# Reading a minibinder's interface with prefoldin subunit 4

The surface this binder covers on fungal prefoldin subunit 4 is a helical face of mixed polar and hydrophobic residues, bordered by the loop leading into it and by the target's C-terminal end. The binder, 79 residues long, lays two helices against it.

Target sequence: MELLPEGQTNTTTEVTWEDQQKINKFSTLVTAKDDYISELEKAKSEKEYLDDLALELELVDDEEKINYKIGEAFVLLKATDAVARIEKENEDLDSKISNLESKIEELDETLNELKVQLYAKFGKNINLER

Starting design: GEEEEEEEEEEIKFLLQLFKLQFNLFFNFFQHLLKKIQEAEENGDDEEKIEELIEELFELMEEFMEQFDQYFERLLENQ

Every structure and every change in binding here is computed, not measured. Each variant is built on, and compared with, the best design so far, called the working design.

## 1. F14Y, L21T, Q22N

F14Y, L21T and Q22N leave the binder's predicted hold tighter than at the start. On binder helix 1, Y14 keeps the phenylalanine's contacts. T21 gives up target I23 but hydrogen-bonds to the target's N127 backbone, while the shorter N22 trades a hydrogen bond with target S27 for one with Q20. Short polar groups may suit these sites, though no replacement is tested alone. All three are carried forward.

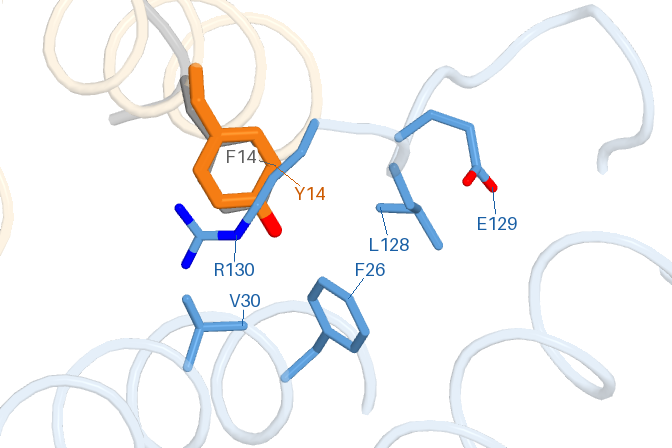
F14Y beside target V30, E129 and R130, with the old side chain gray, the new one orange and target residues blue. In every panel, a dashed line is a polar contact in that particular model; a bond that most other predictions lack is treated as absent in the text.

## 2. E11Q, L25E, L60M

As I read the prediction, E11Q, L25E and L60M are a large loss for binding. No reliable complex emerges. In the working design, binder E11 pairs with target R130, L60 lies against target W17 and Q20, and L25 nestles among target V15, I23 and F122. Burying a charge in that hydrophobic cluster is a likely cost. The working design stands.

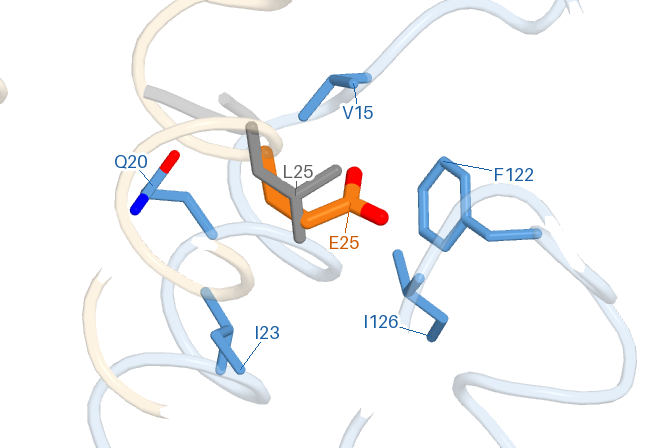
L25E laid onto the earlier pose, near target V15, I23 and F122.

## 3. K20M, E56L, Q67Y

With K20M, E56L and Q67Y in place, the binder is predicted to bind far worse. Its placement becomes uncertain. Binder K20 had touched target P5, while on helix 2, E56 had hydrogen-bonded to target W17 and Q67 had rested on target N24. Leucine cannot make that bond, and tyrosine may be too bulky at 67. None is kept.

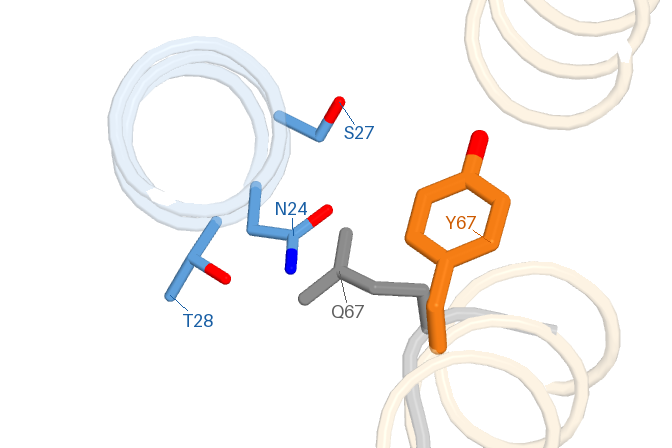
Q67Y laid onto the earlier pose, near target N24, S27 and T28.

## 4. L18M, E56Q, Q67N

With L18M, E56Q and Q67N, the modelled binder appears to bind much less tightly. These mild replacements alter side chains that meet target F26 and S27, W17, and N24, respectively. Without a trustworthy new structure, the contacts cannot explain so large a drop. The variant is dropped.

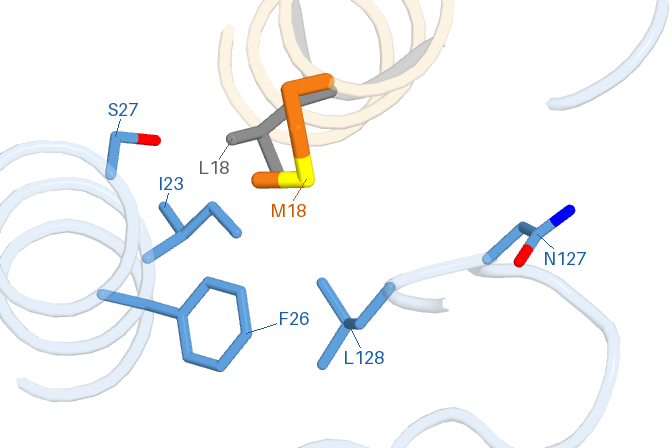
L18M beside target I23, F26 and S27.

## 5. L25M, F26Q, E56I

If L25M, F26Q and E56I were made, binding would be expected to suffer badly. Binder M25 reaches target D19 and I126 but leaves V15, and Q26 adds a hydrogen bond to target Q20. Meanwhile, binder positions 56 and 59 both lose target W17. The losses may outweigh the gains, and the working design stays.

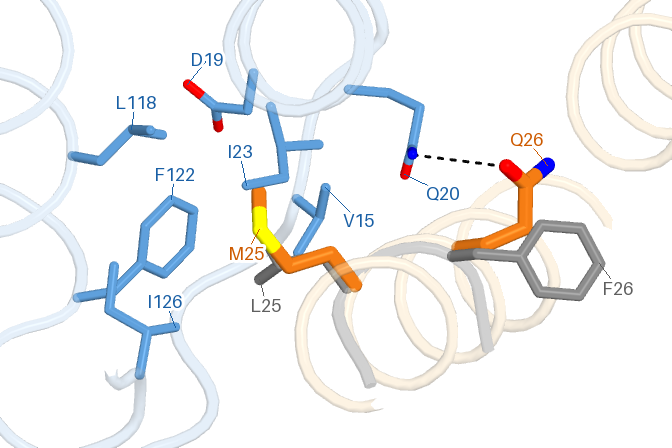
L25M and F26Q near target V15, Q20, I23 and F122.

## 6. L25N, Q31L, E56Q

L25N, Q31L and E56Q leave the predicted hold far looser, with no dependable binding arrangement. Binder Q31 only grazed target M1, so suspicion falls elsewhere: N25 brings a polar amide to the target's V15, I23 and F122 cluster, and Q56 removes the charge beside target W17. Nothing carries forward.

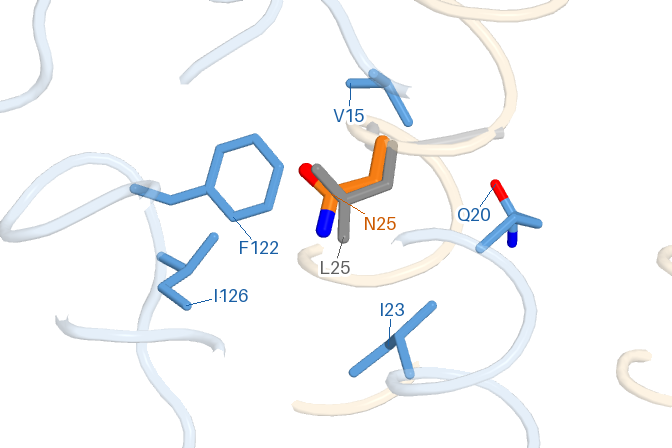
L25N laid onto the earlier pose, near target V15, I23 and F122.

## 7. L18M, F26I, F29Q

I read L18M, F26I and F29Q as a large predicted loss. The binder cannot be placed with confidence. Previously, its L18 met target F26 and S27, its F26 made a backbone hydrogen bond with target Q20, and its F29 covered target V15, T16 and W17. Glutamine probably substitutes poorly for that broad ring. The variant is set aside.

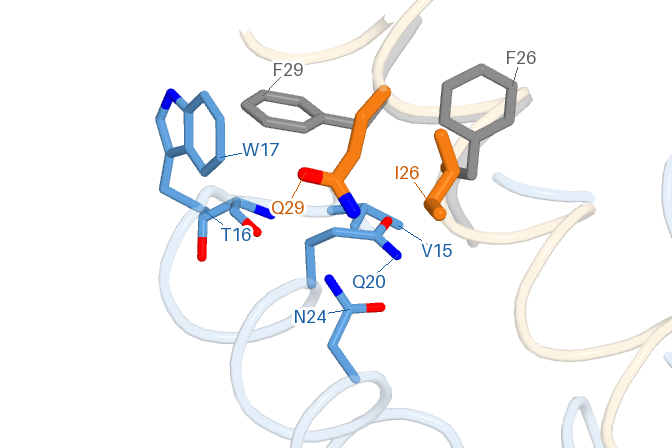
F29Q and F26I laid onto the earlier pose, near target V15, W17 and Q20.

## 8. N28L, F29Y, E56A

With N28L, F29Y and E56A in place, the model suggests much worse binding. Binder L28 keeps target V15 but loses L3, and Y29 preserves the ring's packing. Binder A56 no longer reaches target W17, and E59 loses it too, so uncovering this tryptophan is a plausible cause. The working design is unchanged.

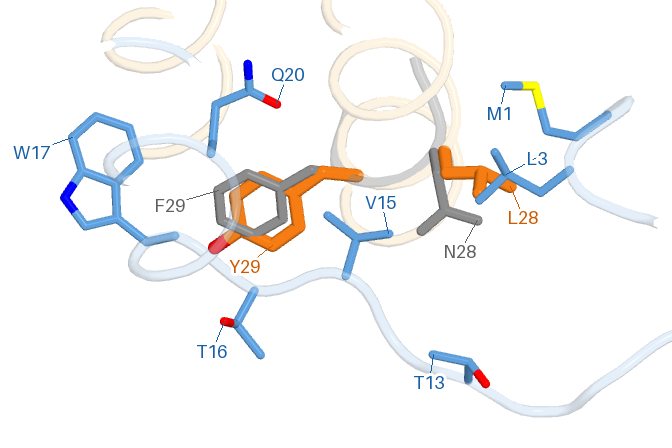
N28L and F29Y near target L3, V15, T16 and W17.

## 9. N24V, F29Y, E56F

With N24V, F29Y and E56F, computed binding appears far weaker, and no clear pose forms. Binder N24 had only brushed target L4 and P5. Phenylalanine at binder position 56 cannot reproduce glutamate's hydrogen bond to target W17, which may matter more. These replacements are not adopted.

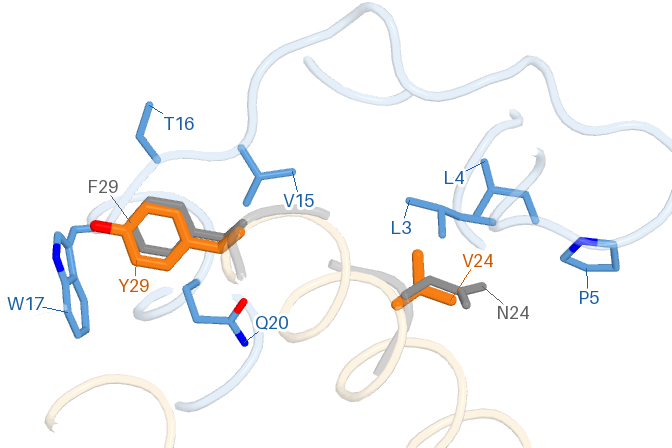
F29Y and N24V laid onto the earlier pose, near target L4, P5, V15 and W17.

## 10. L18V, N24F, F29Y

If L18V, N24F and F29Y were made, binding would be expected to improve. On binder helix 1, V18 still meets target F26 and S27, F24 now lies against target N125 and I126, and Y29 adds a hydrogen bond to the target's W17 backbone. Binder N22 also gains a bond to target S27, although Y71 loses one.

F29Y also appears in variants 8 and 9, suggesting that its companions caused those losses. Here, new aromatic packing and the added hydroxyl may both help. This becomes the working design.

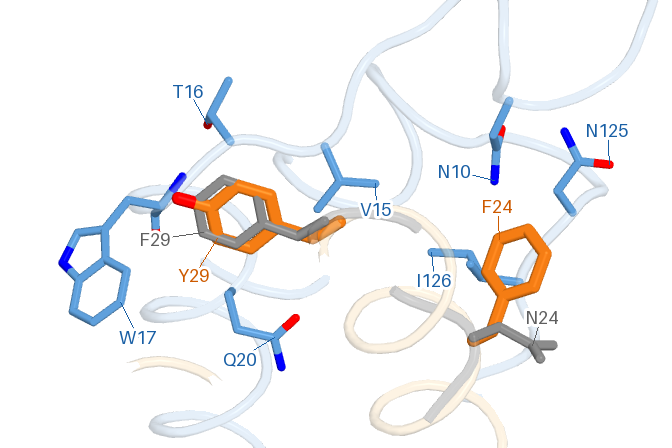
F29Y and N24F near target V15, W17, N125 and I126.

## 11. F26H, E59I, Q67L

F26H, E59I and Q67L leave the modelled hold much looser. They still contact target Q20, W17 and N24, respectively, so local contacts explain little. Elsewhere, binder Y29 and Q70 lose their hydrogen bonds to target W17 and T28, perhaps reflecting a poorer overall fit. None is retained.

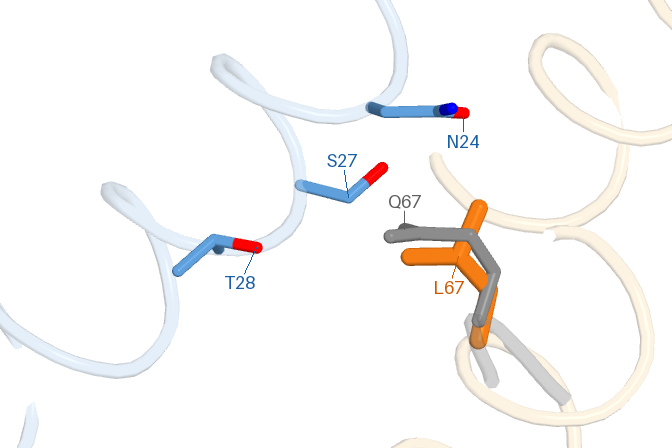
Q67L beside target N24, S27 and T28.

## 12. H32S, E63D, Q67I

The way I see it, H32S, E63D and Q67I are a predicted gain. The smaller binder S32 withdraws from target E14, which now forms a salt bridge with binder K36. On helix 2, D63 largely releases target W17 and Q21, while I67 spans target N24 and S27. Binder Y71 gains packing on target S27 and a hydrogen bond to its backbone.

Isoleucine's shape may seat this helix better than tyrosine, asparagine or leucine, but its effect is not isolated. All three replacements join the working design.

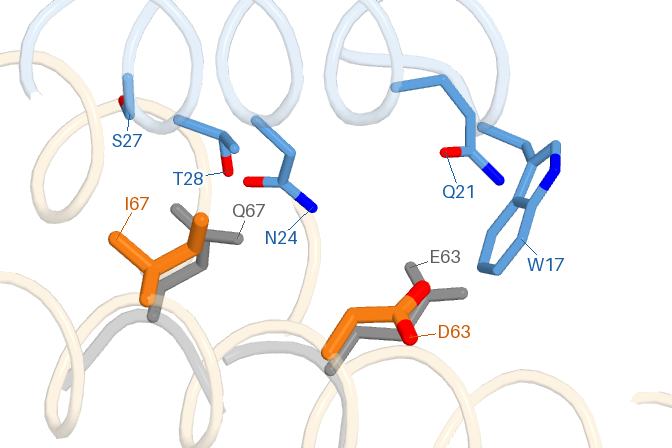
Q67I and E63D near target W17, Q21, N24 and S27.

## 13. T21I, F58E, Y71F

With T21I, F58E and Y71F in place, the binder is expected to bind far worse. It shifts, putting its I21 against target E56, L57, V60 and I66. Binder T21 and Y71 had hydrogen-bonded to the target backbone at N127 and S27, so removing their hydroxyls may remove positional anchors. Binder position 58 makes no lasting contact either way. The working design stands.

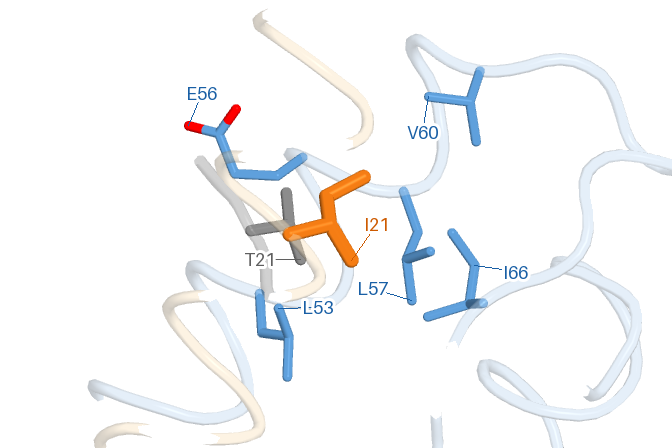
T21I near target E56, L57, V60 and I66, with the old binder laid onto the new pose.

## 14. L25Y, Y29V, Y71N

With L25Y, Y29V and Y71N, the modelled binder appears to bind much more loosely, and its position is unresolved. Tyrosine may crowd the target's V15, I23 and F122 cluster. Valine cannot bond to the target's W17 backbone as binder Y29 did, and asparagine may fall short of target S27 and T31. The variant is discarded.

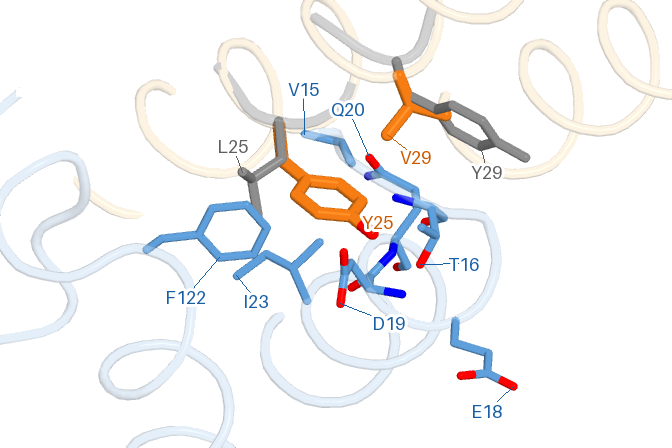
L25Y and Y29V laid onto the earlier pose, near target V15, T16, I23 and F122.

## 15. L15V, K36R, L60F

If L15V, K36R and L60F were made, predicted binding would be severely compromised. Binder V15 stays peripheral, and R36, despite keeping the charge, loses the salt bridge to target E14. Binder F60 still meets target Q20, but Y29 loses both that residue and its bond to the target's W17 backbone. The larger ring may be displacing the tyrosine. Nothing is kept.

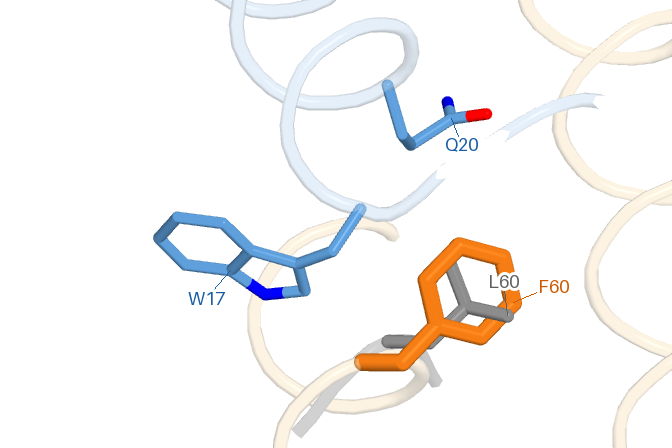
L60F beside target W17 and Q20.

## 16. Y14A, L25V, R74M

Y14A, L25V and R74M leave the computed hold far looser. Binder A14 loses target V30, E129 and R130, and M74 loses target T31 and the D35 salt bridge. The binder docks differently, with its V25 on target L53 and F74. Weakening widely spaced anchors together probably undermines the original fit. The working design stays.

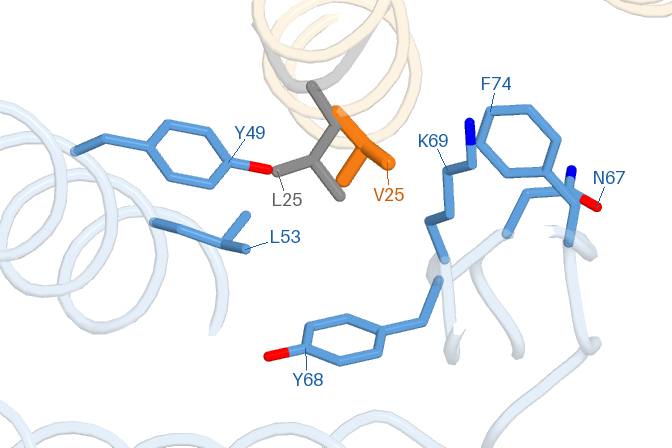
L25V near target L53 and F74, with the old binder laid onto the new pose.

## 17. Y14F, L15M, K36F

To my eye, Y14F, L15M and K36F are roughly a non-event for predicted binding. Binder F14 adds target F26, and the longer M15 settles against target V30 and D34, while F36 forfeits the salt bridge to target E14. Gains and losses may cancel, and the variant is not adopted.

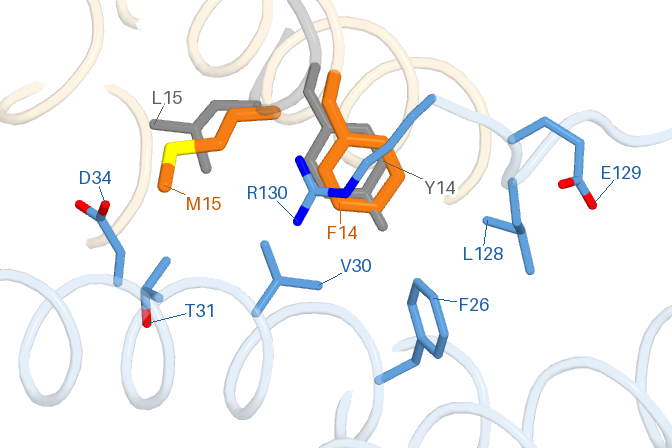
Y14F and L15M near target F26, V30, D34 and R130.

## What this target wants

The best design is variant 12, which also carries the replacements from variants 1 and 10. It is predicted to bind far better than the start, with a confidently modelled interface.

Final design: GEEEEEEEEEEIKYLLQVFKTNFFLFFNYFQSLLKKIQEAEENGDDEEKIEELIEELFELMEDFMEIFDQYFERLLENQ

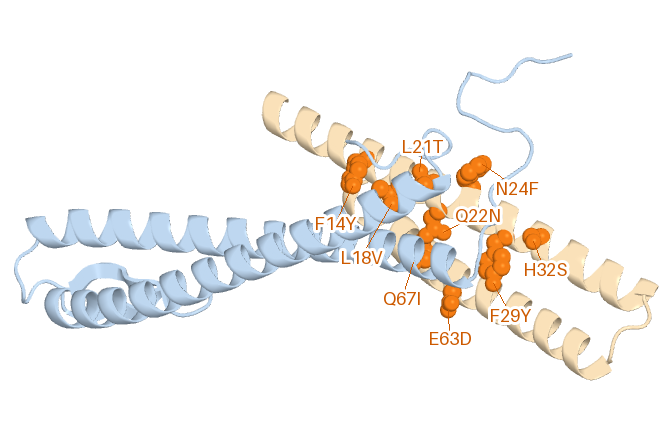
The final complex, with the target pale blue, the binder pale orange and side chains that differ from the start as orange spheres.

Because replacements always come in groups, preferences at single positions are inferences. On binder helix 1, the predictions favor leucine at 25 against target V15, I23 and F122. They also favor aromatic rings at 14, against target V30 and the chain's end, at 24, against target N125 and I126, and at 29, over target V15 to W17. Among these, the short polar T21 and N22 supply hydrogen bonds to the target's tail and helix.

On binder helix 2, they favor leucine at 60 beside target Q20, isoleucine at 67 over target N24 and S27, tyrosine at 71 reaching the target's S27 backbone, and arginine at 74 near the target's acidic D35.

The predictions disfavor every variant that replaces binder L25 or E56, although E56 makes no steady contact in the final model. They also argue against removing the ring at binder position 29, adding one at 60, or stripping the hydroxyls from 21 and 71 together.